Target, the GrpE protein from Actinomycetota: MTGDKNRNGFSEDPAEPTSAEVEAAGGDEAAPDDAQGESYEDLKERLSLKETEAAGYLDTAKRVQAEMDNYRKRMLREQELIVQYATQTVMRELLPLIDNIERALHAAEAGASSASLTEGFELIYSQLNALLAKECVEVIDPLGREFDPERHEAVMQVESEEYAENTVAEVLQKGYELKGRLLRPAMVKVAK

Starting design, a 63-residue minibinder: IIEEIRDFVETLRDDLEDHENFISSLASSGSSSSSIEEASDDFLVYMLEKIKEFLEEALKELS

Predicted starting complex, target first:
């Protein structure tokens, strides 16, 4: 079979361009439009190599794209689970406290004694303190401590005979820290 | 005392509903998982402190 060098349906033929009968033996092809002095077979081979190289690059790009898409989908799924878990965890811890306060309300409506209500509220208070300890919530109540701008917010400065300069003279609002993260700074007055 | 407890329970229920709506809003807006977790931790502490203050006041009134 003769090579695809002629108009033997070459441009309309999906045939493989690697016809074995044509080989560049010095690049001296008779085509006067060959600006680089290359033969038609030399240009054809170079085009085929570039097409293969381009196809390889495209394949790599598609594979990287697919890997990125799979990673993105997995991250989004994991985020959805975190949202569900965070909400459920908070409710699981709060609902028992709220339920017990509601029981105390119903008991009071049914005529429970003041002593019985006191006992019930003391139990709920104990539950709440146990929950605060379990969650590693740290209370920031820095009266008489040195002002710390990372954990305290100074609302004003006051003259104090009791406290040294740059010391917390009054705590207006307690702060809270959870697992080392500042949730709310303590609002304080600082001695000047 | 009964009315104070009832009002407080209603406030807690309203705060729970508001928080659920807030978390749903954060998720819908594409907030990060760390922002959502932080908002949930903040709410937990807010509610615990609110309950603690109520209990301390109620125990004083009953004593």

The site was a largely helical face of GrpE, bordered by strands carrying Tyr176, Arg181 and Arg184. The binder's first helix lay along target Met91, Ile98, Glu102 and Leu105, while its second ran from the strands past Leu94 and Leu128 to Phe121 and Tyr125. All structures and binding outcomes here were computed, not measured. Each step was compared with the baseline, the best design up to that point.

## Step 1: I36E, F43W

Binder Ile36 had no steady contact, while Phe43 rested on target Val90 and Leu94. With I36E and F43W on the binder, predicted binding fell sharply.

The model could not place this variant reliably, leaving no contacts to interpret. Tryptophan may have been too bulky, but the new charge at 36 could also have mattered. The starting design remained the baseline.

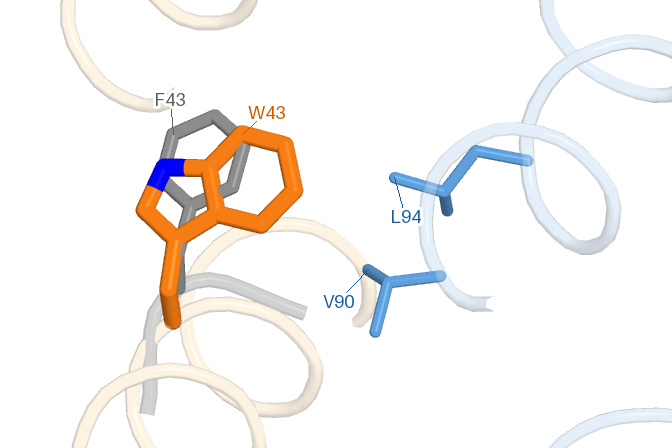
Binder swap F43W near target Val90 and Leu94, with the old side chain gray, the new one orange and target residues blue. Throughout, dashed lines are the polar contacts of just the one model drawn; the discussion ignores those that don't recur across predictions.

## Step 2: S31E, D41K, L55F

Binder Ser31, in the loop, made no lasting contact. Asp41 touched target Leu178, and Leu55 sat against Phe121, Ile124 and Tyr125. The predicted effect of the three swaps was strongly unfavorable.

Again no trustworthy binding mode emerged. Lysine at 41 might have been repelled by the target's nearby basic residues, or phenylalanine crowded at 55. The swaps were dropped.

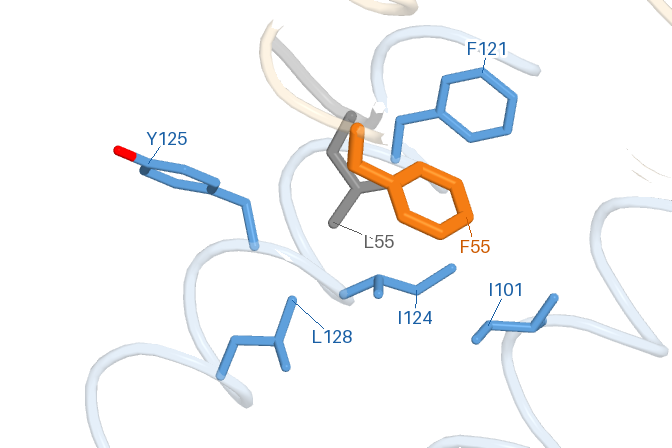
Binder swap L55F among target Ile101, Phe121, Ile124, Tyr125 and Leu128.

## Step 3: L44I, L55M

Binder Leu44 touched target Leu94 and Glu135, and Leu55 lay against Phe121, Ile124 and Tyr125. L44I with L55M made computed binding weaker.

Ile44 shifted to target Val90 and Glu93, while Met55 reached Ile101 but left Tyr125. Both swaps preserved hydrophobicity, so altered shape was the likely cost, though either could have been responsible. Neither was kept.

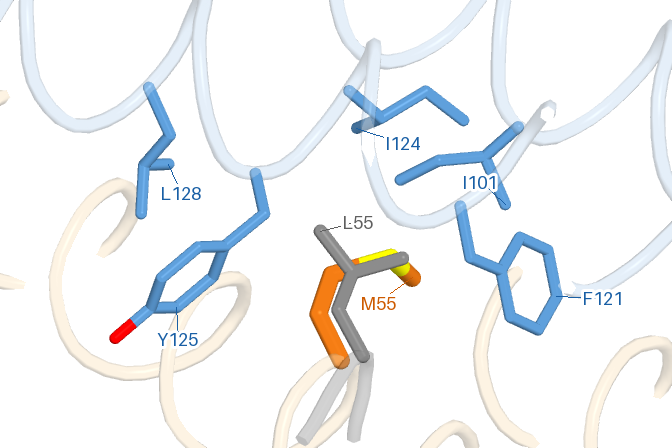
Binder swap L55M with target Ile101, Phe121, Ile124, Tyr125 and Leu128.

## Step 4: D42G, L55I

Binder Asp42 formed a salt bridge with target Arg181, and Leu55 occupied the patch around Phe121. There was reason to expect that D42G and L55I left binding neither stronger nor weaker.

Gly42 lost the bridge and only grazed target Leu183. Ile55 retained leucine's partners, and binder Phe54 gained contact with target Phe121. The bridge seemed dispensable, unless the added packing offset its loss. The baseline stood.

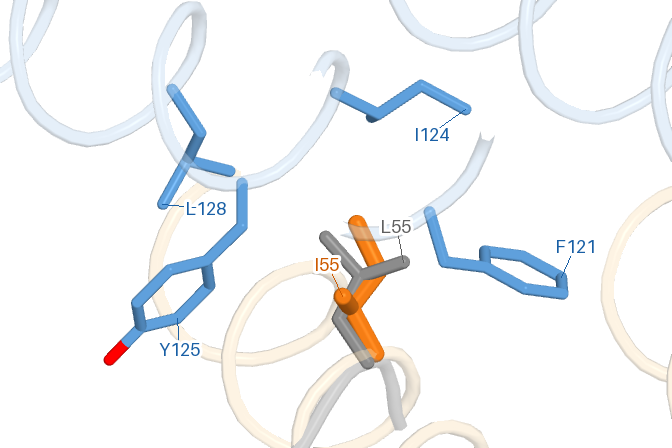
Binder swap L55I beside target Phe121, Ile124, Tyr125 and Leu128.

## Step 5: S33H, L55F

Binder Ser33 touched target Ile82, while Leu55 met Phe121, Ile124 and Tyr125. When S33H and L55F entered the baseline, predicted binding declined steeply.

The variant had no dependable placement and was discarded. L55F had now accompanied the same result with different companion swaps, suggesting that a rigid ring fitted poorly there.

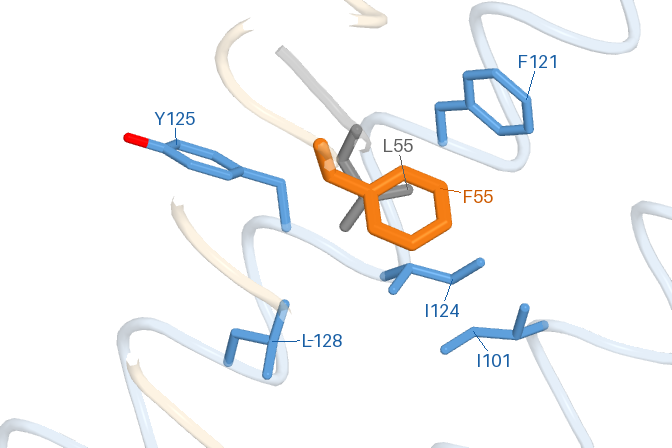
Binder swap L55F surrounded by target Ile101, Phe121, Ile124, Tyr125 and Leu128.

## Step 6: S40N, E49D

Binder Ser40 only brushed target Ala86 and Val90, and Glu49 leaned on Tyr176. With S40N and E49D on the binder, predicted binding went up.

Asn40 hydrogen-bonded to target Thr87 and lay against Thr87 and Val90. Asp49 stayed on Tyr176 and added a salt bridge to Arg184, while binder Val9 picked up target Ile101. The longer amide and the shorter acid plausibly positioned their polar groups better, although their contributions were not separated. This became the baseline.

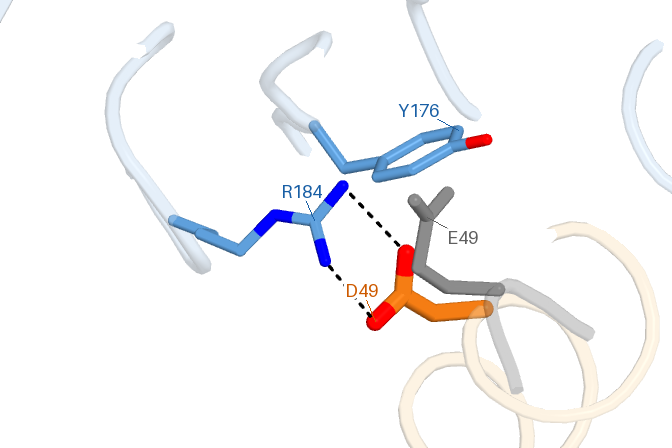
Binder swap E49D next to target Tyr176 and Arg184.

## Step 7: L16M, I36V, K52A

Binder Leu16 contacted target Met91 and Ile98, Ile36 now touched Val83, and Lys52 lay across Tyr125 and Leu128. The computed effect of these swaps was favorable for binding.

Met16 added target Leu95, Val36 stayed on Val83, and Ala52 retained only Leu128. Elsewhere, binder Ile23 met target Thr87, Glu37 paired with Lys179, and Phe54 met Phe121. Flexible methionine may have filled its hydrophobic patch better, and alanine may have steadied the helix while removing a charge near Leu128. All three were carried forward together as the new baseline.

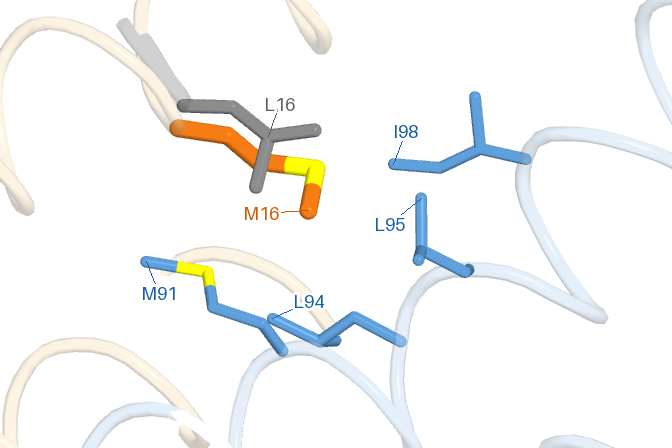
Binder swap L16M among target Met91, Leu94, Leu95 and Ile98.

## Step 8: R13K, E20I, L44F

Binder Arg13 touched target Ile98 and formed salt bridges with Asp99 and Glu102. Glu20 rested on Met91, and Leu44 on Val90, Leu94 and Glu135. The swaps made predicted binding essentially no different.

Lys13 held only the Glu102 bridge, Ile20 stayed on Met91, and Phe44 added target Leu131. Gains and losses may have cancelled, and the baseline was retained.

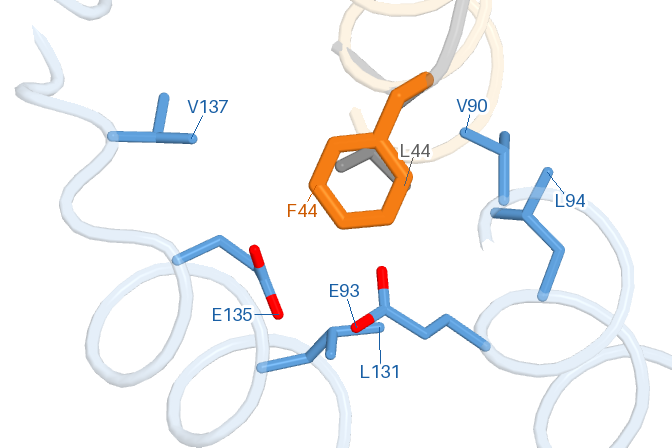
Binder swap L44F with target Val90, Glu93, Leu94, Leu131, Glu135 and Val137.

## Step 9: A27H, L44V, L48I

Binder Ala27 skimmed target Val83. Leu44 met Val90, Leu94 and Glu135, while Leu48 nestled among Leu94, Leu128, Leu131 and Leu132. These swaps were expected to leave binding about as strong as before.

His27 found no stable partner. Val44 moved toward target Thr87, Val90 and Met91, and Ile48 toward Leu132 and Tyr176. Binder Asn40 gained target Met91 as Met16 and His19 lost it. The hydrophobic surface apparently tolerated this repacking, but the swaps were not adopted.

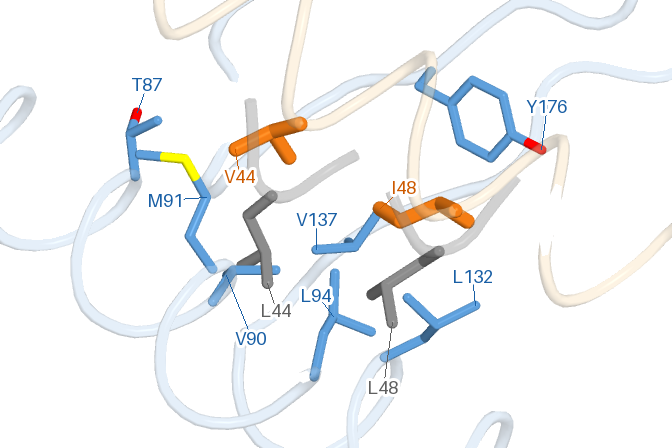
Binder swaps L48I and L44V with target Thr87, Val90, Met91, Leu94, Leu132, Val137 and Tyr176.

## Step 10: I23A, A27G

Near the end of the first helix, binder Ile23 touched target Thr87, and Ala27 just reached Val83. When I23A and A27G were introduced, modelled binding held steady.

Ala23 still met Thr87, Gly27 grazed target Glu80 and Val83, and binder Glu20 lost target Met91. Side-chain bulk at this edge probably contributed little. The baseline was unchanged.

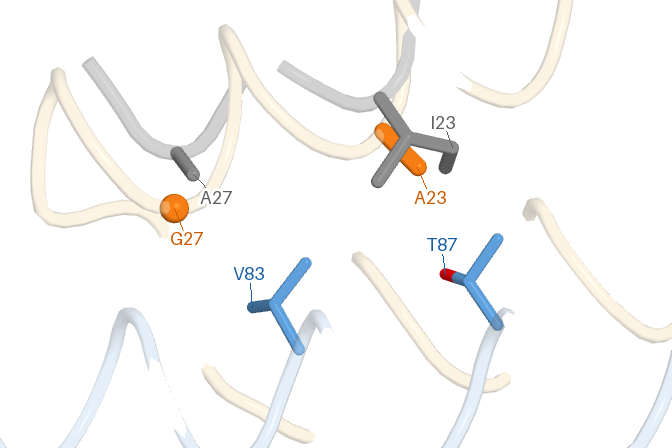
Binder swaps I23A and A27G near target Val83 and Thr87.

## Step 11: R13G, L44R, L59H

Binder Arg13 engaged target Ile98, Asp99 and Glu102; Leu44 touched Val90, Leu94 and Glu135; and Leu59 covered Thr118, Phe121 and Glu122. With these swaps on the binder, predicted binding went down.

Gly13 lost its contacts. Arg44 formed salt bridges with target Glu93 and Glu135 but left Leu94, and His59 hydrogen-bonded to Glu122 but left Thr118 and Phe121. The new polar contacts probably could not repay the lost packing and Arg13 bridges, and glycine may have loosened the helix. The set was dropped.

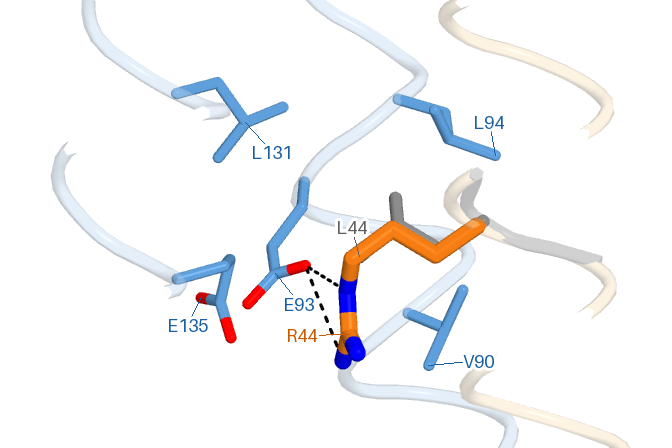
Binder swap L44R beside target Val90, Glu93, Leu94, Leu131 and Glu135.

## Step 12: D49W, L55Y

Binder Asp49 hydrogen-bonded to target Tyr176 and paired with Arg184, while Leu55 sat on Phe121, Ile124 and Tyr125. The predicted effect of D49W and L55Y was markedly unfavorable.

Trp49 touched the same partners without either polar bond. Tyr55 exchanged target Ile124 for Glu122, and binder Leu48 lost target Leu94. Binder Glu37 and Asp41 also lost their bridges to target Lys179. The large rings may have displaced the helix, consistent with the L55F variants. Neither was kept.

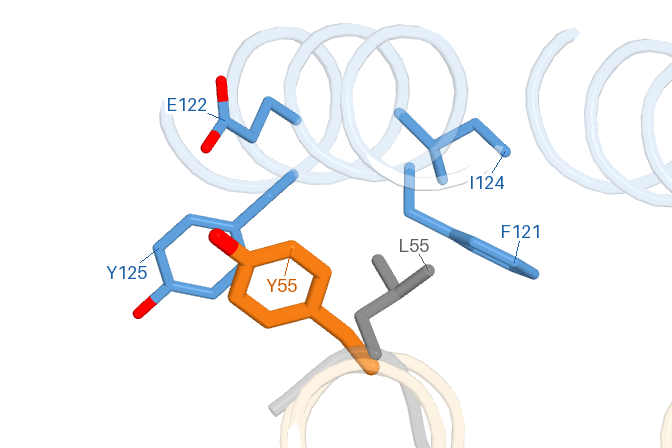
Binder swap L55Y against target Phe121, Glu122, Ile124 and Tyr125.

## Step 13: D49E, L62A

Binder Asp49 engaged target Tyr176 and Arg184, and Leu62, near the C-terminus, covered Ser114, Leu117 and Phe121. D49E with L62A made computed binding weaker.

Glu49 preserved the Arg184 salt bridge but lost the hydrogen bond to Tyr176. Ala62 reached only target Thr118. Either the missing bond or the uncovered hydrophobic patch could have explained the decline, and the baseline stood.

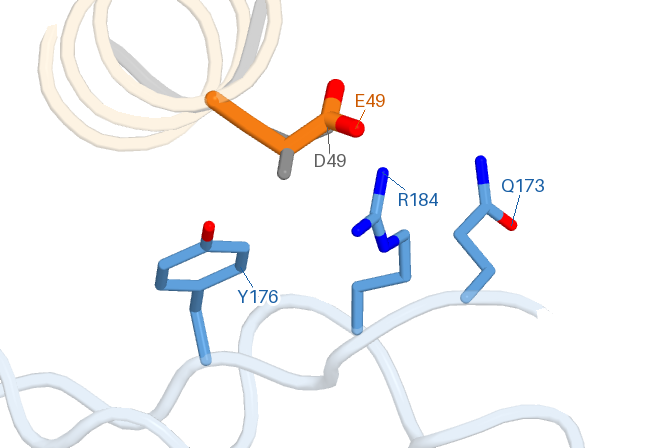
Binder swap D49E with target Gln173, Tyr176 and Arg184.

## Step 14: E37R, L48P, L55I

Binder Glu37 paired with target Lys179, Leu48 lay among Leu94, Leu128, Leu131 and Leu132, and Leu55 occupied the Phe121 patch. There was reason to expect weaker binding with these swaps.

Arg37 had no stable partner, Pro48 lost target Leu131, and Ile55 preserved its contacts. Since L55I had been tolerated in step 4, the likelier causes were the charge reversal near Lys179 and a proline disrupting the helix. The swaps were not retained.

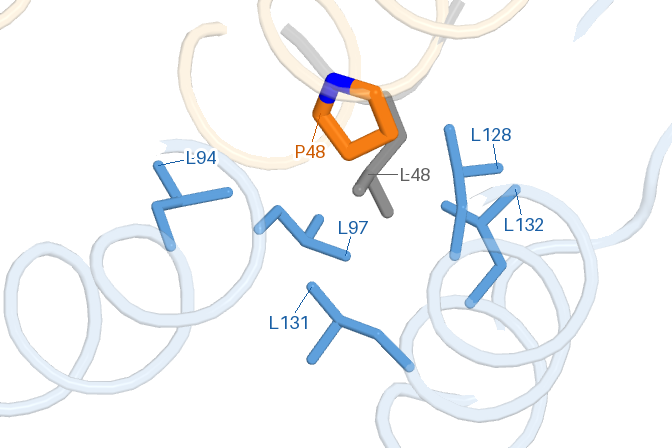
Binder swap L48P among target Leu94, Leu97, Leu128, Leu131 and Leu132.

## Step 15: V9I, L44F, L55V

Binder Val9 touched target Ile101 and Glu102; Leu44 met Val90, Leu94 and Glu135; and Leu55 met Phe121, Ile124 and Tyr125. When the three swaps entered the baseline, predicted binding stayed level.

Ile9 added target Leu105, Phe44 added Leu131, and Val55 kept leucine's partners. However, binder Arg13 lost target Ile98 and Asp99, and Met16 lost Leu95, perhaps offsetting the gains. The baseline stayed.

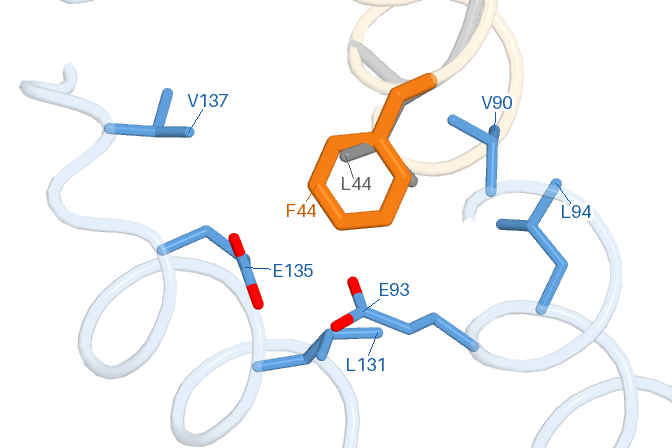
Binder swap L44F near target Val90, Glu93, Leu94, Leu131, Glu135 and Val137.

## The resulting design

The best design overall came from step 7 and carried L16M, I36V, S40N, E49D and K52A. It was predicted to bind far better than the start, with a confidently modelled interface.

Final sequence: IIEEIRDFVETLRDDMEDHENFISSLASSGSSSSSVEEANDDFLVYMLDKIAEFLEEALKELS

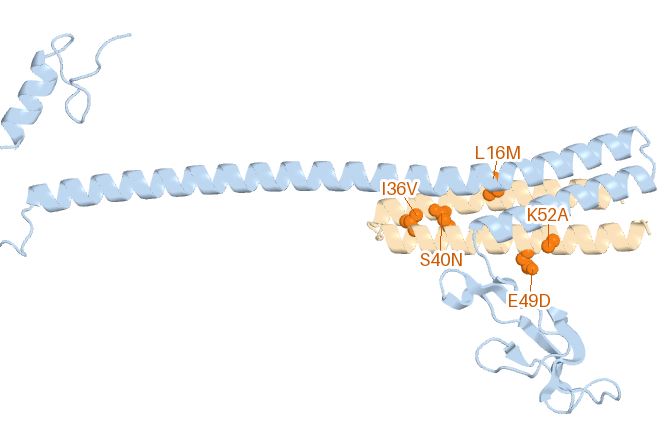
The final complex, with the target pale blue, the binder pale orange and side chains that differ from the start as orange spheres.

## What this target wants

The predictions favored a continuous hydrophobic face, with binder Met16, Phe43, Leu44 and Leu48 covering the region around target Met91 and Leu94, and Leu55, Leu59 and Leu62 covering Phe121. Position 44 accepted phenylalanine or valine, though a variant with isoleucine did worse. Position 55 suited branched aliphatic residues: leucine, isoleucine or valine.

Around that core, the predictions favored matched polar groups on the binder: Asn40 for target Thr87, Asp49 for Tyr176 and Arg184, acids near Lys179, and a basic residue at 13 for Glu102. Small side chains sufficed at binder 23, 27 and 52.

They argued against aromatic rings at 55, tryptophan at 43 or 49, proline at 48, positive charges at 37 or 41, and polar or shortened replacements for the leucines at 59 and 62. Every swap came with others, so these preferences remained inferences, with the recurring pattern at 55 the best supported.